Side-chain swaps in a minibinder against a CopZ zinc binding domain-containing protein

The binder covers a surface of loops and helical segments on a CopZ zinc binding domain-containing protein from Thermoanaerobacteraceae. At one end, a phenylalanine and a leucine lie among charged side chains. The surface continues over a stretch rich in glycine, cysteine and arginine to a histidine on a helix. All structures and binding effects described here are computed, and none comes from an experiment.

Target sequence: MNCPKCGTEGIKVFAETVFNLLKDEEKERFQDGLYFACTNPSCPVAYFGEKTFEVDLIKTTLWYKDEGDDVYLCYCNKVSRGEIKKAFRQVGPDLKAILALTGACGGGKCRTENPLGRCCHSVIEQYVEELKTFS

Starting binder, 91 residues: NNNHKGISEDKLINGYIQYKENREYLEKLRKELKEKKSKGMSATERRLLLSRAEQLLEETREVMEEFGFEEDEDYKELEKEVEELIEEVKN

Structure prediction before any mutation:
């Protein structure tokens, strides 16, 4: 299923993920069904499928839409990109040590808190690999 | 005992957390199927339930590959049970 605005192929997400991440005032308009995430950082569409919701209707900032240091990579435990970078500077490129220091991952609420409804481990691992290339 | 040679401790922990979430969702879908069948399941309800079960199967397989759980006995059983649910929804 391709994004109706930008044409990028969407990533399947559970309807529960979309519902939980909608701003409270938008939840009455939610319709159960199939949903996909638009991960194109240039596109205002956040989720599409049964309905289309743009980023301004989402209660949090999606990490694939915004590269800012204040943006979460682990939404369950509210660990930001900046916190991961700070930990990287303190303990080096050791993912296990970075996760332990920041408290990222292991929250068990991925389906409802994370933008793709999946464990944040791979997202953080990828970001740490990016940090290695700049050091 | 499951053999997790070559899986890092952090992937092992998070892989089993994701396993629990997927197992809980499977049980939710099983309950929904049982309830819907007892009341006469509509074509629309069948299509939605099938889509959710297929989505769960895809996610389960992706997590298995991403975290290295392809040979994990618990994950293999979960995958099989989701496949069985899909066939039950179709029939």
């Amino acid at each position: 299923m391709n994004c109706p605005k930008c044409g990028t192929e969407g990533i399947k997400v559970f309807a529960e993920t979309v519902f939980n991440l909608l701003k409270d005032e938008e939840k009455e308009r939610f319709q159960d069904g199939l949903y996909f995430a638009c991960t194109n950082p240039s596109c205002p569409v956040a989720y599409f499928g049964e309905k289309t919701f743009e980023v301004d209707l989402i209660k949090t900032t999606l990490w694939y839409k915004d590269e800012g240091d204040d943006v979460y990579l682990c939404y369950c435990n509210k660990v930001s990109r900046g916190e991961i970078k700070k930990a990287f500077r303190q303990v080096g490129p050791d993912l296990k040590a970075i996760l332990a220091l920041t408290g990222a991952c292991g929250g068990g609420k991925c389906r409802t808190e994370n933008p793709l409804g999946r464990c944040c481990h791979s997202v953080i691992e990828q970001y740490v690999e990016e940090l290695k290339t700049f050091s | 005992n499951n053999n997790h040679k070559g899986i890092s401790e952090d992937k092992l922990i998070n892989g089993y957390i994701q396993y629990k979430e997927n197992r809980e969702y499977l049980e939710k879908l099983r309950k929904e199927l049982k309830e819907k069948k007892s009341k006469g399941m509509s074509a629309t309800e069948r299509r939605l339930l099938l889509s959710r079960a297929e989505q769960l199967l895809e996610e389960t397989r992706e997590v298995m590959e991403e975290f290295g759980f392809e040979e994990d006995e618990d994950y293999k059983e979960l995958e099989k049970e989701v496949e069985e649910l899909i066939e039950e929804v179709k029939n």

Binder helix 1 runs from target K96 and H121, past G106 and R111, to E16. Helix 2 returns from target D32 and L34, across F14 and R118, to S122. Each candidate is made from and compared with the template, the best design so far, which is initially the starting binder.

Candidate 1. The swap is Q to E at position 55 in helix 2, where the glutamine rests against target K12 and F14 and hydrogen bonds to the V13 backbone. Predicted affinity falls. No reliable binding pose emerges, possibly because glutamate cannot donate a hydrogen bond and its charge is costly to bury beside F14.

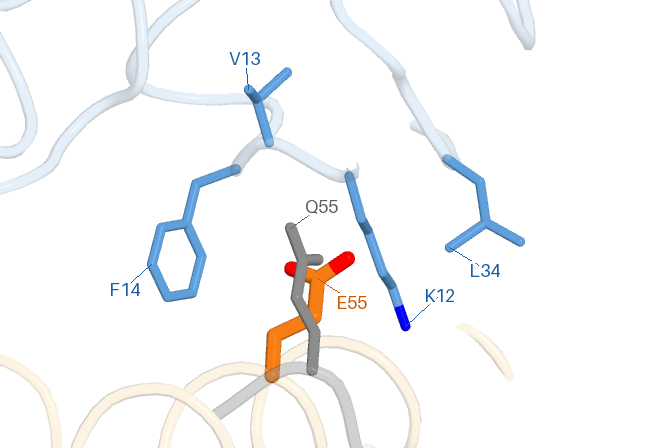
Q to E at position 55 beside target K12, V13 and F14, with the old side chain gray, the new one orange and target residues blue. Throughout, dashed lines are the polar contacts of just the one model drawn; the text goes by what most predictions agree on, which may be fewer bonds.

Candidate 2. E to Q at position 21 in helix 1 accompanies E to Q at position 58 in helix 2. Binder E21 hydrogen bonds to the backbone of target C110 and R111, while binder E58 only grazes target K12. The candidate scores about level with the template, which is kept. Q21 still bonds to the target R111 backbone, and Q58 makes no lasting contact, suggesting that neither charge is essential in this template.

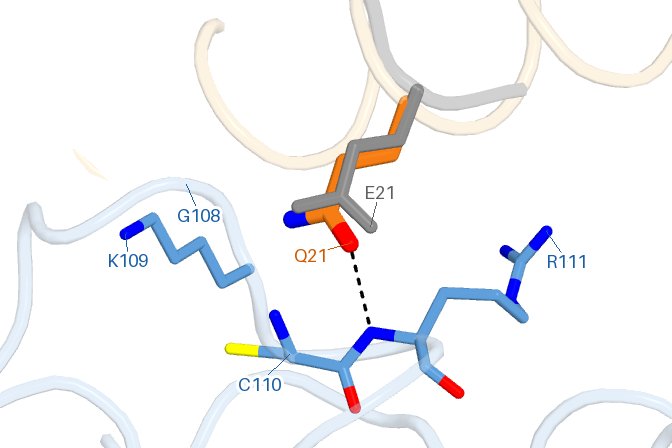
E to Q at position 21, with target G108, K109, C110 and R111.

Candidate 3. Helix 1 takes Q to F at position 18 and E to L at position 21. Binder Q18 lightly touches target C110, R111, R118 and C119, and E21 makes the backbone bonds just described. Predicted affinity is essentially unchanged, and neither swap is adopted. F18 settles against target C110, R118 and C119, L21 only brushes target G108 and R111, and binder K28 loses its salt bridge to target E16. Added packing may offset the lost polar contacts.

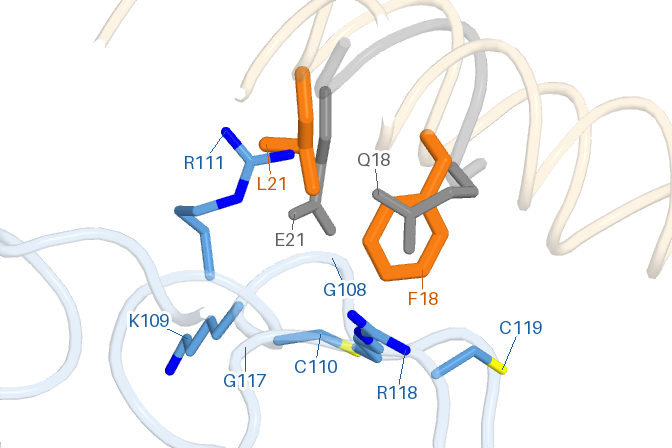
Q to F at position 18 and E to L at position 21, near target C110, R111, R118 and C119.

Candidate 4. L to Y at position 56 changes a helix 2 residue in marginal contact with target F14. This candidate scores far below the template. The binder cannot be placed with confidence; the larger, more polar ring may fit poorly between the binder helices and the target.

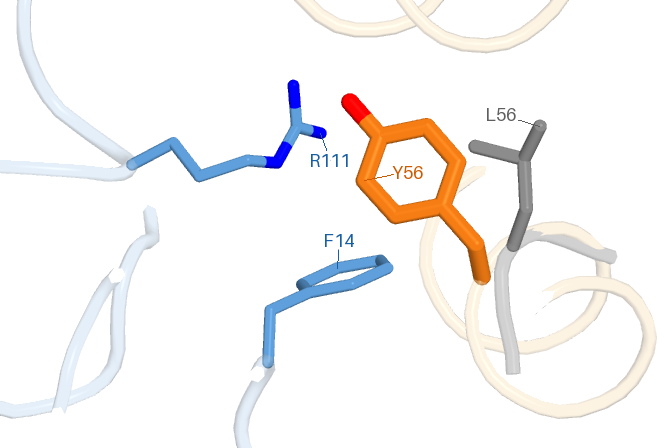
L to Y at position 56, overlaid on the template pose beside target F14 and R111.

Candidate 5. E to P at position 21 is paired with R to K at position 52 in helix 2. The glutamate bonds to target C110 and R111, and the arginine forms a salt bridge with target D32. The pair is expected to make little difference, so the template stands. P21 leans on target R111, and K52 preserves the bridge, as its positive charge allows. Other contacts shift, with binder E59 moving its salt bridge from target R111 to R118, but they do not explain why a helical proline is tolerated.

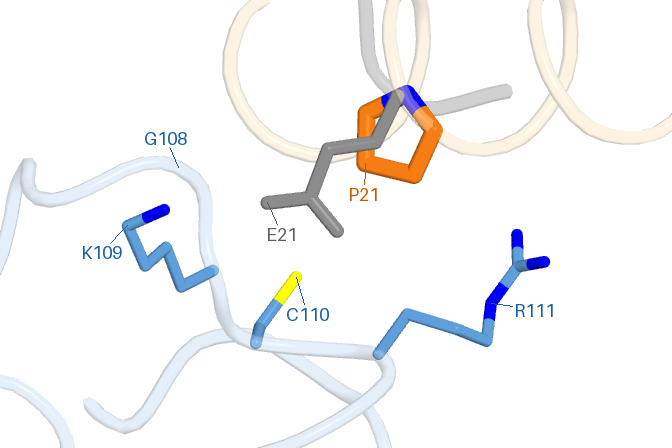
E to P at position 21, alongside target G108 through R111.

Candidate 6. The swaps are N to Q at position 22 and Y to N at position 25, both in helix 1. Binder N22 hydrogen bonds to target R111, and Y25 lies against target F14, E16 and R111. Predicted affinity falls sharply. No dependable complex is modelled. Losing the broad aromatic surface is a plausible cause, although the longer side chain at 22 could contribute.

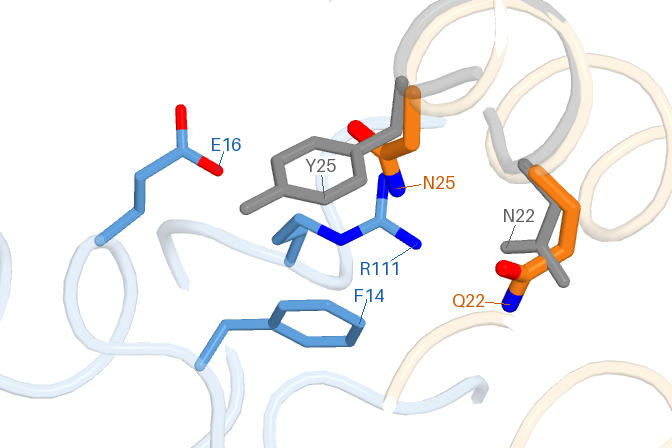
N to Q at position 22 and Y to N at position 25, overlaid on the template pose with target F14, E16 and R111.

Candidate 7. I to E at position 17 in helix 1 comes with L to Y at position 56. The isoleucine sits against target G106, and the leucine skims target F14. The combination is expected to hurt greatly. Its pose is uncertain, and since Y56 alone causes a large predicted loss, the effect of E17 cannot be separated.

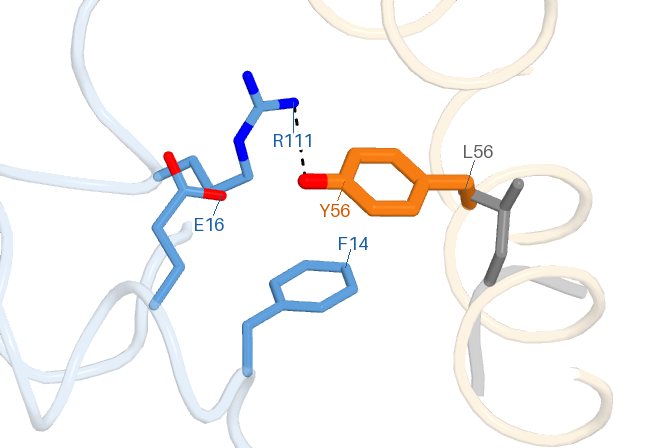
L to Y at position 56, near target F14, E16 and R111.

Candidate 8. K to L at position 11 in helix 1 is combined with E to V at position 58. The lysine rests on target H121, while the glutamate scarcely reaches target K12. The candidate scores below the template. There is no trustworthy pose to explain this, though valine's low helix propensity or the removal of surface charges could matter.

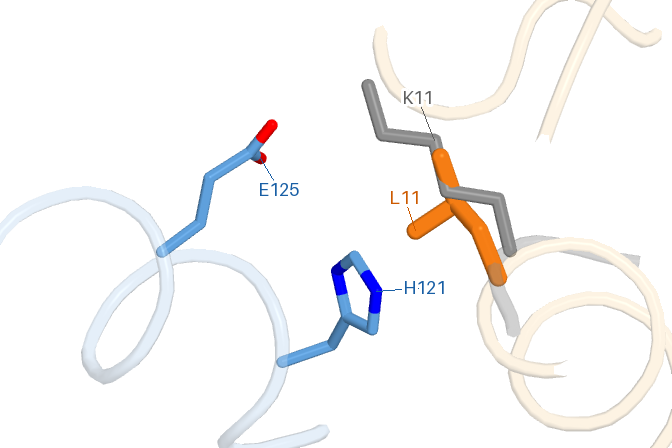
K to L at position 11, overlaid on the template pose with target H121 and E125.

Candidate 9. I to A at position 17 joins S to N at position 51 in helix 2. The old residues contact target G106 and L34, respectively. Predicted affinity rises sharply, and this becomes the template. Both new residues keep those partners, while binder R52 gains a salt bridge to target E16, and binder E9 and E21 gain packing against target K96 and R111. Alanine may let helix 1 sit closer to the glycine-rich loop, but neither swap is tested alone.

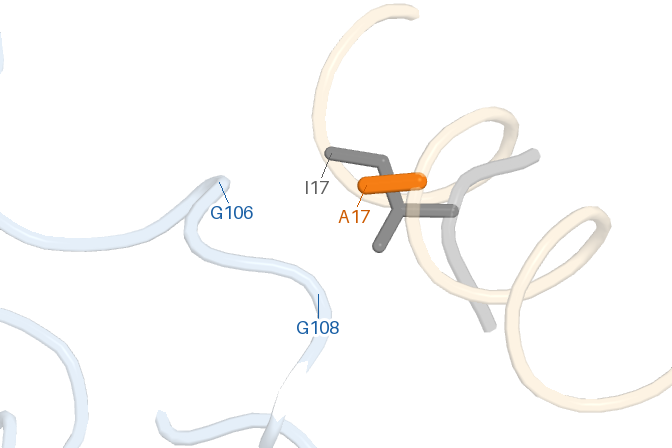
I to A at position 17, facing target G106 and G108.

Candidate 10. Helix 2 takes T to R at position 44 and Q to L at position 55. The threonine has no stable target contact; the glutamine touches target K12 and F14 and bonds to the V13 backbone. The candidate scores above the template and replaces it. R44 forms a salt bridge with target E50 and a hydrogen bond to the D32 backbone, and L55 nestles against target K12, V13 and F14. The new polar anchor, the nonpolar packing or both apparently outweigh lost hydrogen bonds, including that from binder E21 to target C110.

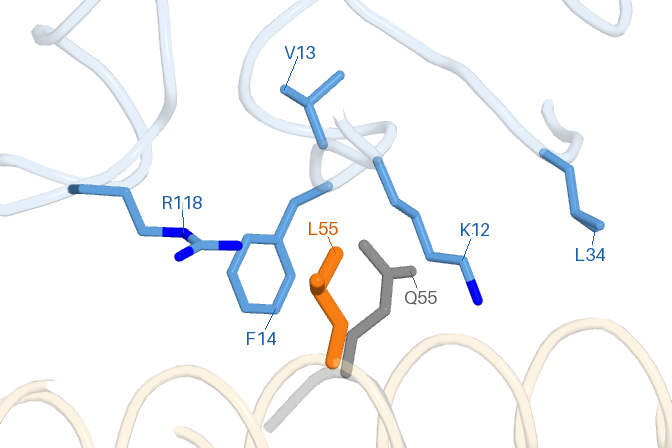
Q to L at position 55, among target K12, V13, F14 and L34.

Candidate 11. The swaps are R to V at position 52 and F to S at position 67, both in helix 2. The arginine bridges target E16 and D32, and the phenylalanine covers target C119 and H121. Together they are expected to hurt severely. V52 touches target F14 but cannot form salt bridges, and S67 makes no persistent contact. Binder N14 also loses its bond to target G106, and binder Y25 its contact with target E16. Both ends of the interface probably suffer.

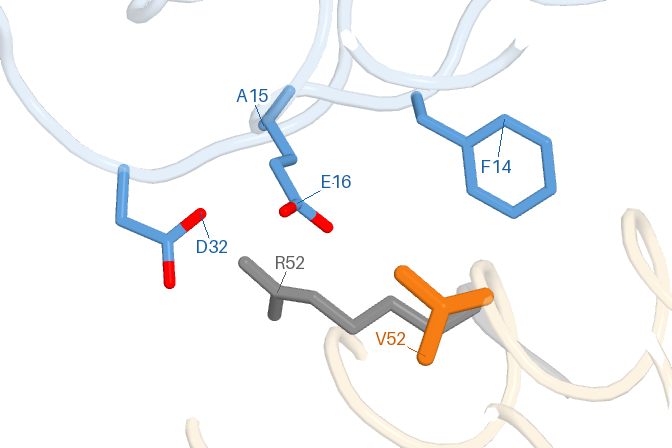
R to V at position 52, with target F14, A15, E16 and D32.

Candidate 12. A to E at position 17 accompanies L to Y at position 55. In this template the alanine just brushes target G106, and the leucine contacts target K12, V13 and F14. Predicted affinity falls steeply. Y55 keeps those neighbors, and E17 grazes target G106 and G108. Binder R52 loses its bridge to target E16, although binder E58 gains one to target K12. A charge beside the glycine loop or excess bulk at 55 could be responsible.

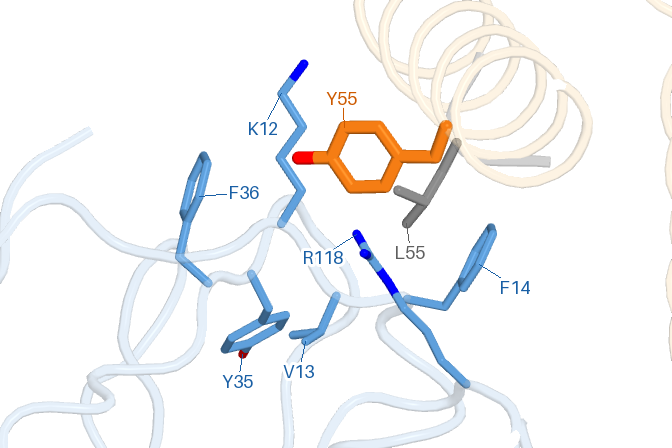
L to Y at position 55, near target K12, V13, F14 and F36.

Candidate 13. Helix 2 receives R to F at position 47 and N to H at position 51. The arginine lightly touches target L34; the asparagine rests on that leucine and hydrogen bonds to target K12. The result scores far below the template. The binder adopts a different pose, with F47 against target W63, L116, S122, V123 and Q126, and H51 against target I11, L116 and R118. The new rings may favor a competing arrangement or disrupt the original one.

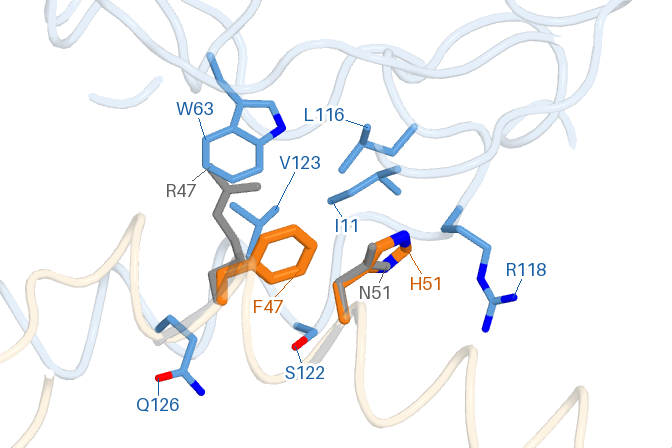
R to F at position 47 and N to H at position 51, with the template binder overlaid on the candidate's pose near target I11, W63, L116 and R118.

Candidate 14. N to L at position 51 and L to N at position 55 exchange two side chains. The asparagine contacts target K12 and L34, and the leucine contacts target K12, V13 and F14. The exchange is expected to hurt badly. No convincing pose remains despite the identical composition, suggesting that the placement of polar and nonpolar groups matters here.

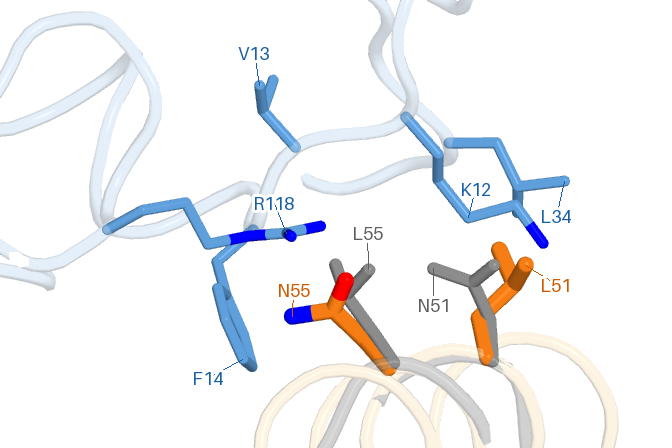
N to L at position 51 and L to N at position 55, overlaid on the template pose with target K12, V13, F14 and L34.

Candidate 15. E to R at position 21 comes with F to P at position 67. The glutamate now lies along target G108, K109 and R111, engaging R111 through both a salt bridge and a backbone hydrogen bond. The phenylalanine rests on target C119 and H121. Predicted affinity falls by a wide margin. R21 retains only target G108, P67 has no stable partner, and binder R52 loses its bridge to target D32. Repulsion from the basic patch, loss of the ring and helix distortion by proline are all plausible causes.

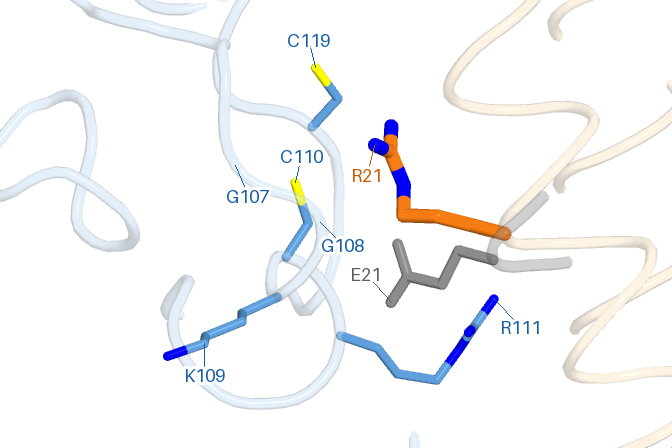
E to R at position 21, beside target G108, K109, C110 and R111.

Candidate 16. Helix 1 takes D to N at position 10 and E to Q at position 21. The aspartate touches target L99 and hydrogen bonds to H121, and the glutamate pairs with target R111. This candidate scores below the template. N10 contacts target K96 and L99 without the histidine bond, and Q21 merely leans on target R111. Salt bridges from binder K28 and R52 to target E16 and D32, respectively, also disappear. Since Q21 is tolerated in candidate 2, the cost may come from N10 or from a greater role for E21 in this template.

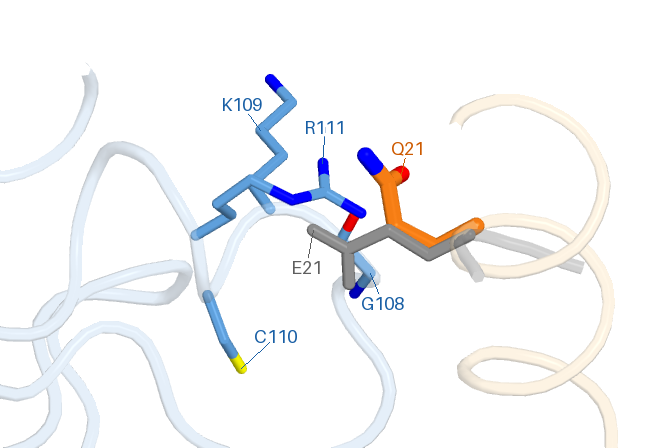
E to Q at position 21, against target G108 through R111.

Candidate 17. E to D at position 21 is paired with N to L at position 51. The glutamate engages target G108, K109 and R111, and the asparagine engages target K12 and L34. Predicted affinity falls markedly, leaving the candidate far below the template. Its binding mode is unresolved. Aspartate may be too short for R111, but L51 also appears in candidate 14, so losing the amide there is another possible cause.

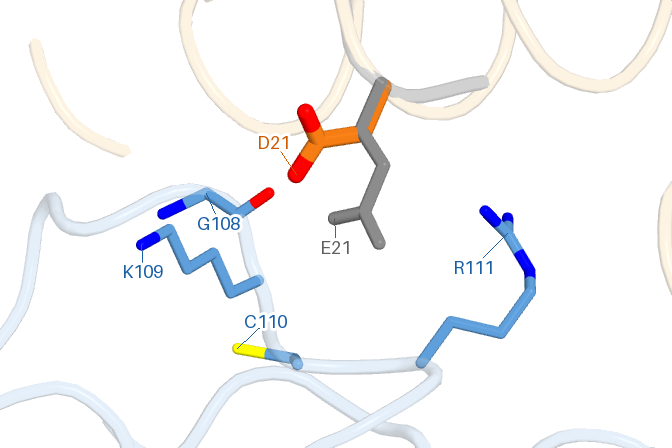
E to D at position 21, overlaid on the template pose with target G108 through R111.

Candidate 18. The swap is E to H at position 59 in helix 2, where the glutamate forms a salt bridge with target R111. It is expected to help and is carried forward. H59 lies against target R118, and binder E21 regains its hydrogen bond to the target C110 backbone. The ring may stack well on arginine, and removing a competing acid near R111 may let E21 settle more favorably.

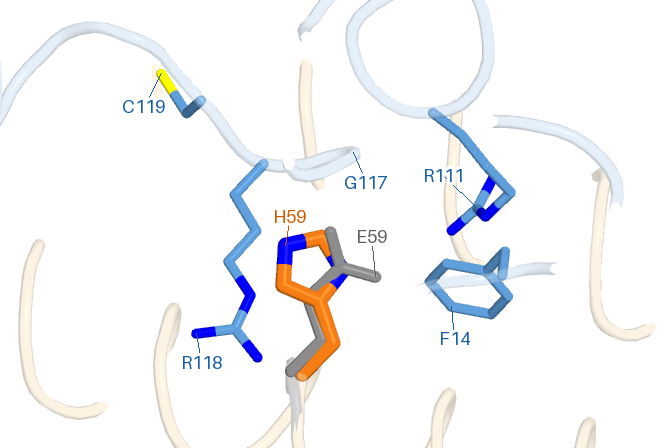
E to H at position 59, among target F14, R111 and R118.

Candidate 18 is the best design overall. It carries A17, R44, N51, L55 and H59, scores far above the starting binder and has a confidently predicted interface.

Final sequence: NNNHKGISEDKLINGYAQYKENREYLEKLRKELKEKKSKGMSARERRLLLNRAELLLEHTREVMEEFGFEEDEDYKELEKEVEELIEEVKN

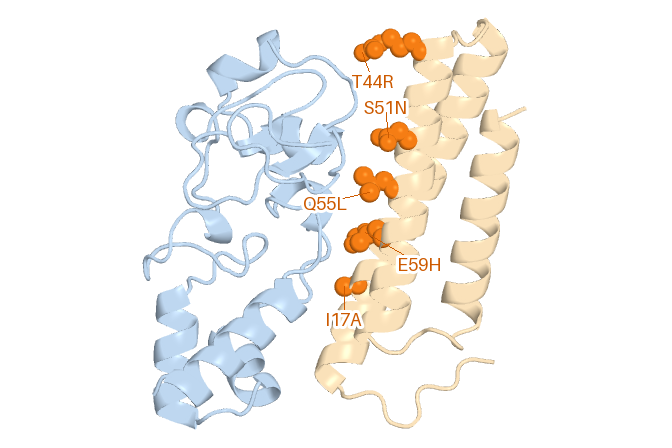
The whole final complex, with the target pale blue, the binder pale orange and side chains that differ from the start shown as orange spheres.

On binder helix 1, the predictions favor a small residue at 17 facing target G106, with binder N14 bonding to that glycine's backbone and binder D10 to target H121. Binder E21, N22 and the aromatic Y25 surround target R111, although position 21 accepts several side chains in the starting design. On helix 2, they favor positive charges at 44 and 52 for target E50, D32 and E16, an amide at 51 beside target L34, and leucine at 55 against target F14. Histidine at 59 suits target R118, and phenylalanine at 67 covers target C119 and H121. Of the adopted swaps, only H59 has its predicted benefit shown in isolation.

The predictions most directly disfavor glutamate at binder position 55 and tyrosine at 56. With less certainty, paired swaps argue against glutamate at 17, arginine or aspartate at 21, leucine at 51, rings at 47 and 51, and tyrosine or asparagine at 55. They likewise argue against removing the positive charge at 52 or the aromatic side chains at 25 and 67.